Predicted effects of mutations in an antibody Fv against a DUF6508 domain-containing protein

The target is a DUF6508 domain-containing protein from Bacillota, possibly one domain of a longer chain: MNYSETVQRFIKNVYTFAEQHQELELTRYREILKENGIEGELNDIENLDISNLNVQCVLALIMGVVRAERFCEGAILGSFKSGAILKWLERLKNLDV

The binder is an antibody Fv, and its starting heavy and light chains are: VH: EVKLLESGGGLVQPGGSQKLSCAASGFTFDKPIMSWVRQAPGKGLEWIGEIRSKSGIINYTPSLKDKFIISRDNAKNTLYLQMSKVRSEDTALYYCARQDKPESYYWGQGTTLTVSS VL: DIVMTQAAFSNPVTLGTSASISCRSSKSFHENDDIIDLYWYLQKPGQSPQLLIYQLSKHASGVPDRFSSSGSGTDFTLRISRVEAEDVGVYYCAQLYQEIFTFGGGTKLEIK

Residues are numbered sequentially along each chain. Structures and outcomes alike are a model's computed view of the interface; nothing here is measured in a lab.

The site is mostly helical. Target Y3, S4, V7, Q8 and I11 lie on one helical stretch, and Y15, A18, E19 and Q22 follow. Further along the chain come R30 and E31, then M63, R67, E69, R70 and F71. Loop residues E25, T27, R28, E41 and E73 complete it. The surface mixes exposed arginines with acids and a few nonpolar or aromatic patches.

In the starting model, heavy E50 and light E99 both form salt bridges with target R70, and light D37 forms one with target R67. Light K27 pairs with target E19. The heavy chain's second loop runs along target E73, where S53, K54 and S55 all make backbone hydrogen bonds. Heavy I33, Q99 and P102 cover target F71, and light Q98 rests against target Y15. This design is the first template.

The first mutant carries a single mutation, light N32K. Its predicted affinity is essentially unchanged, so the template stays. Light N32 sits in the first light-chain loop and packs against target R28. The new lysine makes only light contact with target R28 and E31, while neighboring light D33 gains packing on target T27. One plausible reading is that a positive charge near one arginine and one glutamate brings little net benefit.

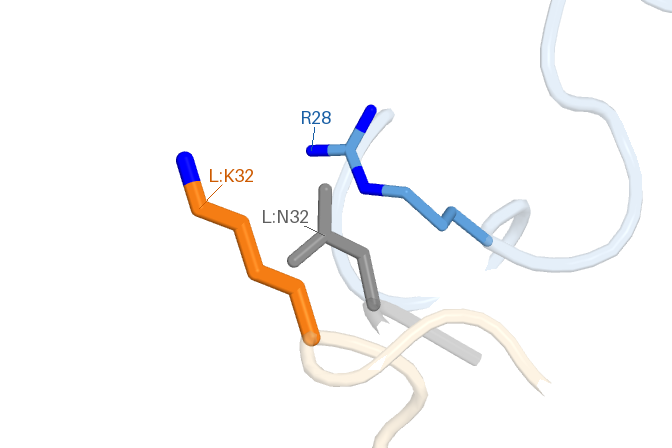
Light N32K beside target R28, with the old side chain in gray, the new one in orange and the target in blue. Dashes in these pictures mark polar contacts in a single prediction; the text follows the consensus of the predictions, so the two can differ.

The next mutant combines heavy D30N+R52K+S55D with light D37A. It is expected to reduce affinity, and the template is kept. Heavy D30 has no steady contact to lose. Heavy R52 packs on target R70 and E73 despite its like charge near R70, heavy S55 touches target Y3 and hydrogen-bonds to E73, and light D37 holds the salt bridge with target R67. The model finds no dependable placement for the mutant, so its new contacts cannot be read. A likely contributor is charge: D55 would bring an acid toward target E73, and A37 cannot pair with R67. The mutations are not separated here.

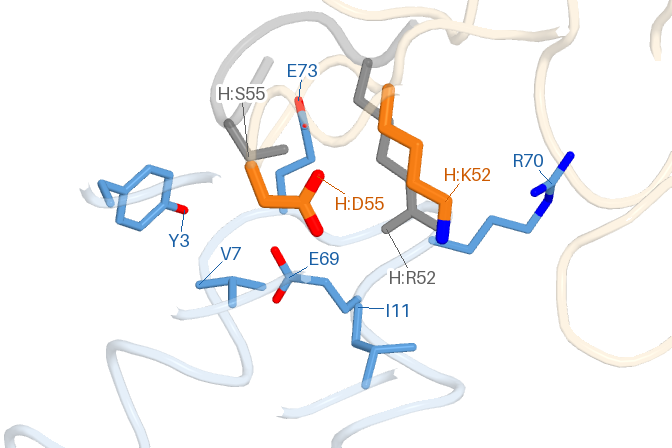
Heavy S55D and R52K, with the mutant laid onto the earlier design's pose, near target Y3, V7, I11, E69, R70 and E73.

Heavy G56S+K101F and light N32R+D33Y are tried together next. Predicted affinity decreases sharply, and the template does not change. In the template, heavy G56 and K101 have only marginal contact with target S4 and F71, light N32 packs on target R28, and light D33 hydrogen-bonds to target T27. The mutant again lacks a reliable docked arrangement. The contacts do not show which mutation is responsible.

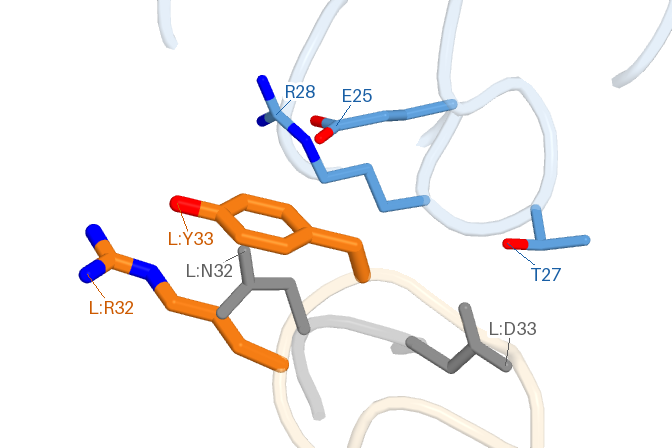
Light D33Y and N32R, with the mutant laid onto the earlier design's pose, near target E25, T27 and R28.

The following mutant changes only the light chain: H30G+E31P+Q98F+E99D. Predicted affinity increases, and this mutant becomes the template. G30 has no steady target contact and P31 only grazes target E25. The clearest change is at position 98, in the third light-chain loop. Q98 packs on target Y15 alone, whereas F98 reaches Y15, A18, E19, T27 and M63. D99 keeps the contacts of E99, including the salt bridge with target R70. The broader aromatic packing probably helps, although the four mutations arrive together.

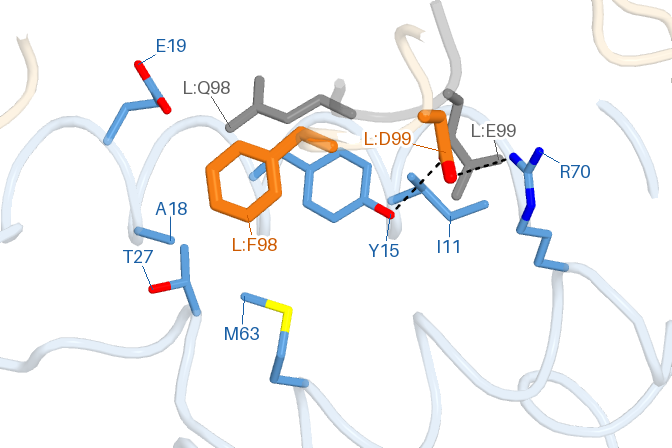
Light Q98F and E99D near target I11, Y15, A18, E19, T27, M63 and R70.

On this new template, heavy E50D is joined by light K27R+D33E+D37E. The mutant is expected to reduce affinity, so it is set aside. The acids at heavy 50 and light 37 keep their salt bridges with target R70 and R67 after the change in length. Light R27 makes slight contact with target T27. Light D33 loses its hydrogen bond to T27, and E33 packs there instead. That exchange may matter, but the contacts do not settle the cause.

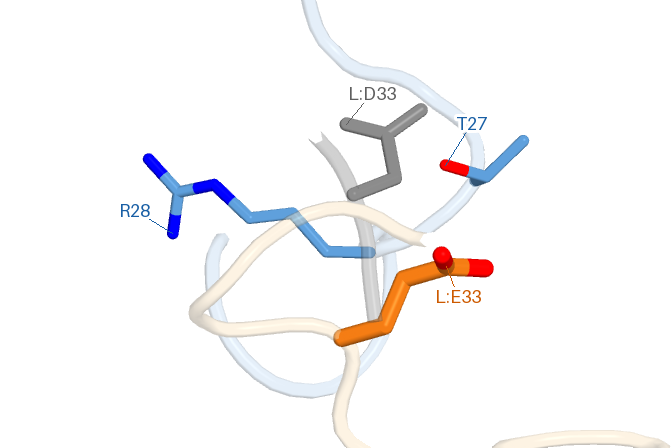
Light D33E near target T27 and R28, with the old binder laid onto the new pose.

Heavy R52S is then combined with light G30S+F98Q+D99E. Predicted affinity falls by a large margin, and the template remains in place. The whole pose shifts. Q98 packs on target Y15 and hydrogen-bonds to E19, but it gives up the packing F98 had on A18, T27 and M63. E99 retains its hydrogen bond to Y15 and its salt bridge with R70, without the earlier packing on Y15. In the heavy chain, S52 gains a hydrogen bond to target E73 while S55 loses several contacts. Losing the large aromatic side chain is a reasonable partial explanation, but this mutant cannot isolate it.

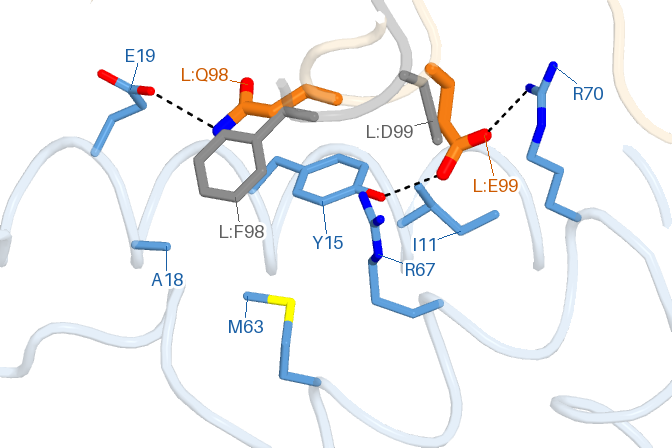
Light F98Q and D99E near target I11, Y15, A18, E19, M63, R67 and R70.

Heavy R52S is now tested alone. Predicted affinity holds level, and the template is retained. R52 packs on target R70, a residue of like charge; S52 instead hydrogen-bonds to target E73. Heavy G56 adds a backbone hydrogen bond to E73 and heavy I57 adds packing on target I11 and E69, while heavy S55 loses its packing on Y3 and its backbone bonds to S4 and E73. The gains and losses appear to balance. This result also suggests that R52S by itself does not account for the large drop in the previous mutant.

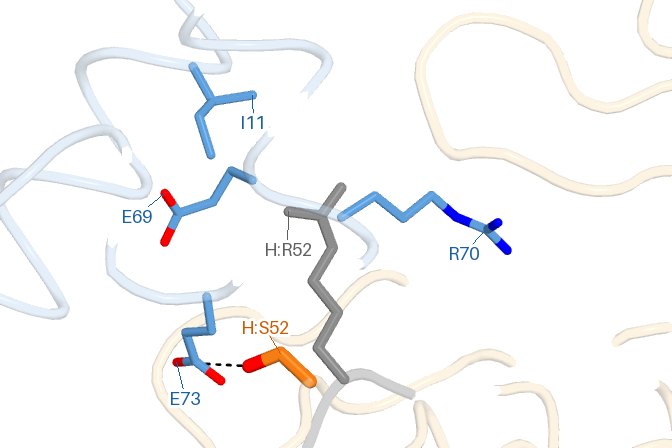
Heavy R52S near target I11, E69, R70 and E73.

Another single mutation, heavy I58T, comes next. It leaves predicted affinity about where it was, and it is not carried forward. I58 has no steady target contact in the template. T58 makes a backbone hydrogen bond to target Q8, but light D99, elsewhere in the interface, loses its hydrogen bond to target Y15. One polar contact gained against one lost is consistent with the flat result.

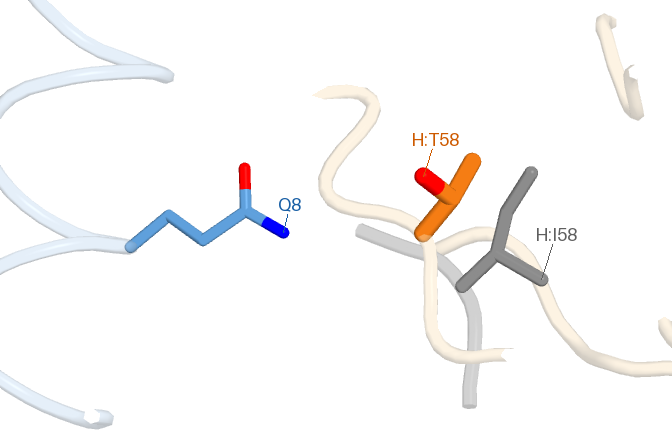
Heavy I58T near target Q8.

The next mutant joins heavy S53G to light D33N+L96Q+D99L. It is expected to reduce affinity, and the template stands. G53 loses the backbone hydrogen bond to target E73, and N33 keeps only faint contact with T27. Q96 still packs on target R70 and adds a hydrogen bond to it. L99 packs on target I11 but drops both the hydrogen bond to Y15 and the salt bridge with R70. Replacing an acid with a nonpolar side chain beside an arginine is a likely cost, though it is not isolated here.

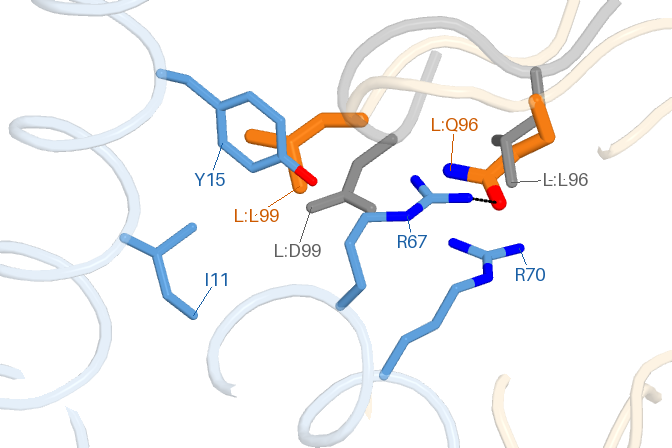
Light D99L and L96Q near target I11, Y15, R67 and R70.

Heavy E50D+S53A+P102D and light N32K form the following mutant. Predicted affinity increases, and these four mutations enter the template. D50 keeps the salt bridge with target R70, and A53 keeps the backbone hydrogen bond to target E73. D102 no longer packs on F71, and heavy I33 and Q99 also leave that residue. In exchange, heavy E103 forms a salt bridge with R70, light D34 forms one with target R28, and light P31 packs on R28. K32 has no steady contact. The added charge pairing may outweigh the lost packing, but the credit cannot be divided among the four. Heavy E50D was also part of an earlier losing mutant, so its own effect stays open.

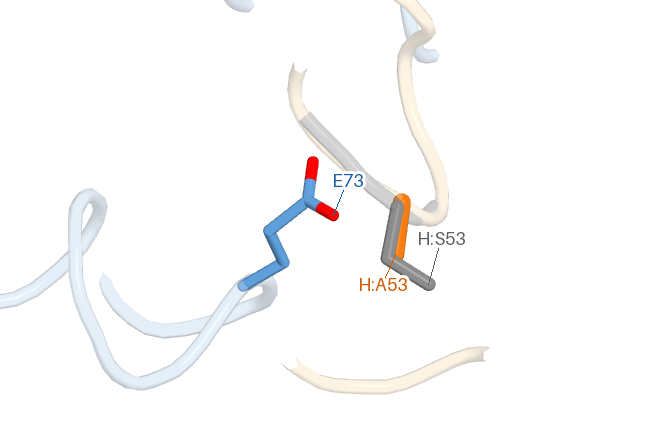
Heavy S53A near target E73.

From the updated template, heavy A53G+K54G is combined with light D37G+Y97M. Predicted affinity drops steeply, and the template is unchanged. G53 has only weak contact with target E73. G54 keeps its backbone hydrogen bond there but loses the lysine's packing on Y3 and E73. G37 cannot form the salt bridges that D37 makes with target R30 and R67, and M97 loses tyrosine's packing on E19 and T27. The pose moves, and heavy E103 releases R70. The loss of charge pairing with the arginines is a probable factor, shared among several changes.

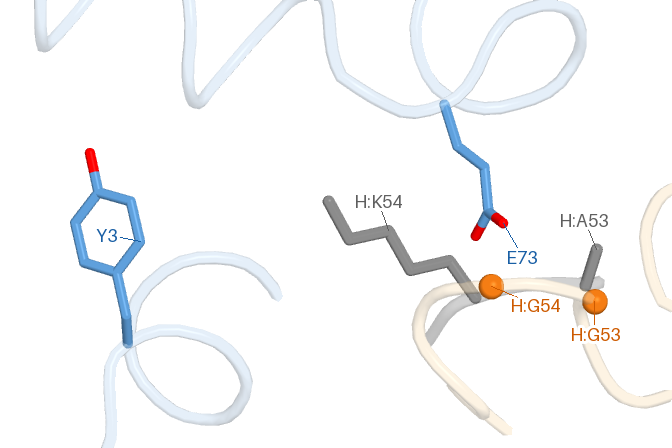
Heavy K54G and A53G near target Y3 and E73.

Heavy K54R now appears with light Y97R+F98T+D99F. The mutant is expected to reduce affinity greatly, so the template stays as it is. In the template, K54 packs on target Y3 and E73, Y97 on E19 and T27, and F98 across its five-residue patch, while D99 pairs with R70. No trustworthy arrangement emerges for the mutant, so its replacement contacts are unknown. Removing the acid at light 99 and the aromatic ring at light 98 together offers a plausible reason.

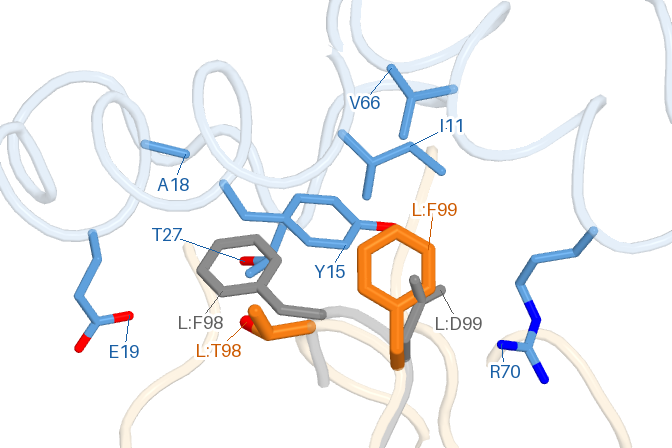
Light F98T and D99F, with the mutant laid onto the earlier design's pose, near target I11, Y15, A18, E19, T27, V66 and R70.

Light D99N is tested as a single mutation. Predicted affinity decreases strongly, and the template is kept. D99 hydrogen-bonds to and packs on target Y15 and forms a salt bridge with target R70. Asparagine is close to aspartate in size but carries no charge, and the model no longer settles on a dependable pose. Because nothing else changes, the drop belongs to this position, and the missing negative charge is the likeliest reason.

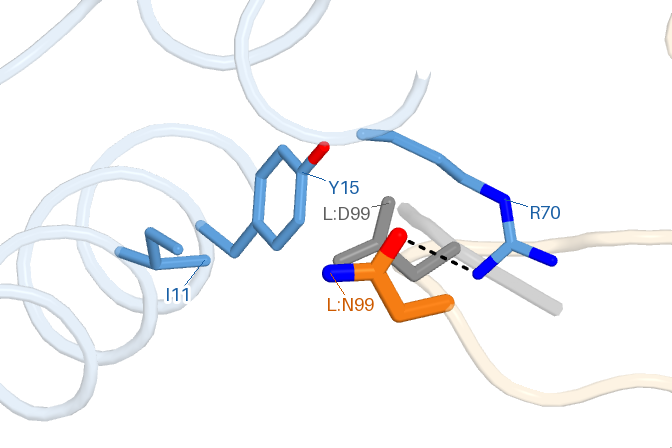
Light D99N near target I11, Y15 and R70.

Heavy I33F+S55A and light Y97M+F98M make up the next mutant. It is expected to cause a large loss of affinity, and the template remains. F33 still packs on target R70. A55 keeps only faint contact with S4, losing the hydrogen bonds to S4 and E73. M97 holds onto T27 but not E19, and M98 packs on Y15 alone. The pose shifts, and the salt bridges of heavy E103 with R70 and light D34 with R28 disappear. Methionine is nonpolar but not aromatic, and it seems a poor substitute for phenylalanine here, although S55A may contribute too.

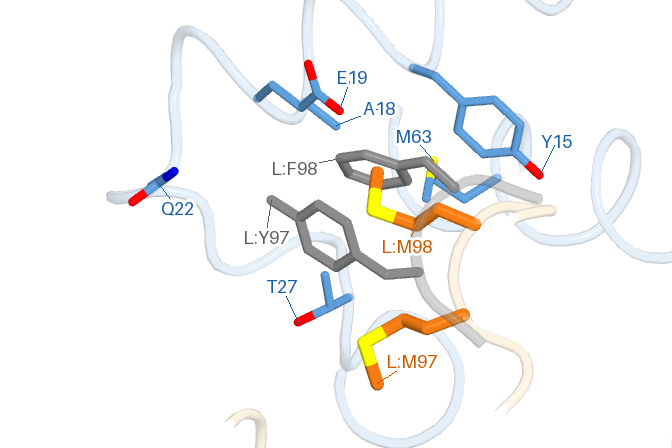
Light F98M and Y97M near target Y15, A18, E19, Q22, T27 and M63.

Heavy Q99E is then introduced alone. Predicted affinity increases, and the mutation is carried forward. Q99, in the third heavy-chain loop, only brushes target R70, whereas E99 forms a salt bridge with it. Heavy E103 leaves R70 and pairs with target R30 and R67, and heavy K101 packs on F71. Some packing is lost, from heavy R52 on E73 and from light F98 on M63. A new negative charge among target arginines is a natural explanation for the gain.

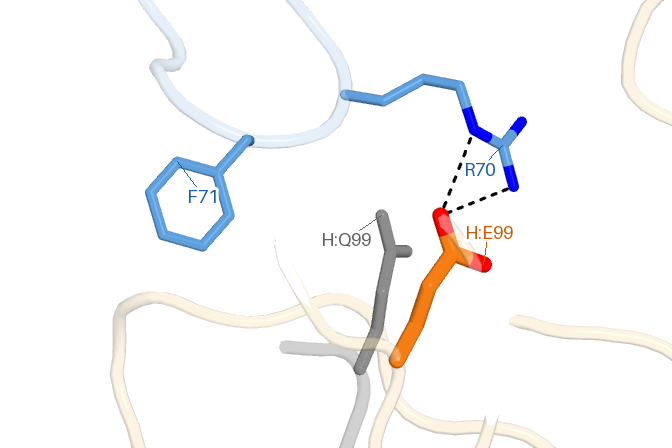
Heavy Q99E near target R70 and F71.

The last mutation, light D99E, is also made alone. Predicted affinity decreases, and the template is not replaced. E99 preserves the charge, the hydrogen bond to Y15 and the salt bridge with R70, and it even adds packing on target I11. Light Q55 loses its packing on target R30. Charge is therefore not the whole requirement at this position; the longer side chain may fit less well, though the contacts show little direct cost.

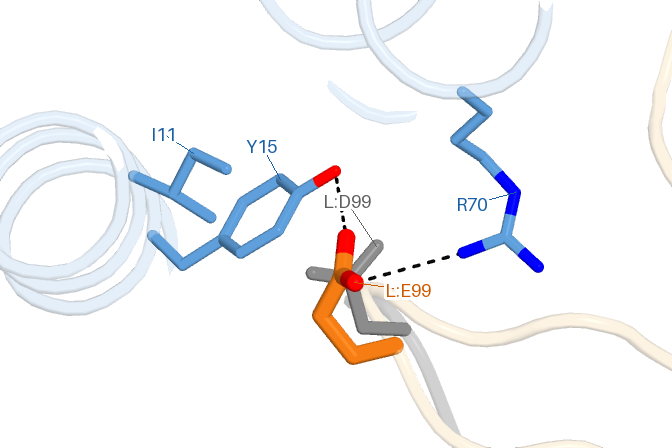
Light D99E near target I11, Y15 and R70.

The overall best design is the template that gained heavy Q99E, and it is predicted to bind far better than the starting design. Its heavy and light chains are: VH: EVKLLESGGGLVQPGGSQKLSCAASGFTFDKPIMSWVRQAPGKGLEWIGDIRAKSGIINYTPSLKDKFIISRDNAKNTLYLQMSKVRSEDTALYYCAREDKDESYYWGQGTTLTVSS VL: DIVMTQAAFSNPVTLGTSASISCRSSKSFGPKDDIIDLYWYLQKPGQSPQLLIYQLSKHASGVPDRFSSSGSGTDFTLRISRVEAEDVGVYYCAQLYFDIFTFGGGTKLEIK

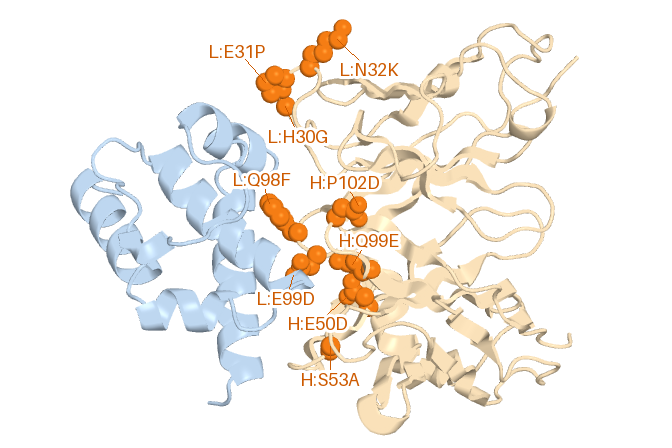
The whole final complex, with the target in pale blue, the binder in pale orange and the side chains that differ from the start as orange spheres.

Taken together, the predictions favor a binder that sets acids against the target's arginines. In the final model, heavy D50 and E99 and light D99 pair with target R70, while heavy E103 and light D37 pair with R30 and R67. Light 99 is the most clearly tested position: aspartate is favored, its uncharged relative asparagine fares far worse, and the longer glutamate fares worse. Leucine and phenylalanine there appear only in losing combinations. Heavy 99 favors glutamate over glutamine.

Light 98 seems to want a large aromatic side chain against target Y15, A18, E19 and T27. Glutamine, threonine and methionine all accompany large losses, but always alongside other mutations. Tyrosine at light 97 also looks worth keeping, with the same reservation.

Along target E73, the predictions favor keeping the backbone hydrogen bonds of heavy 53 to 55. Alanine at 53 is compatible with a gain, while glycine occurs only in losing groups. Serine at 55 suits this stretch; aspartate and alanine there also come only with losses. Heavy R52S and I58T, and light N32K in the starting design, change little when tested alone, so these positions look tolerant. The main things to avoid are removing the acid at light 99 and, with less certainty, giving up the aromatic ring at light 98 or the acid at light 37.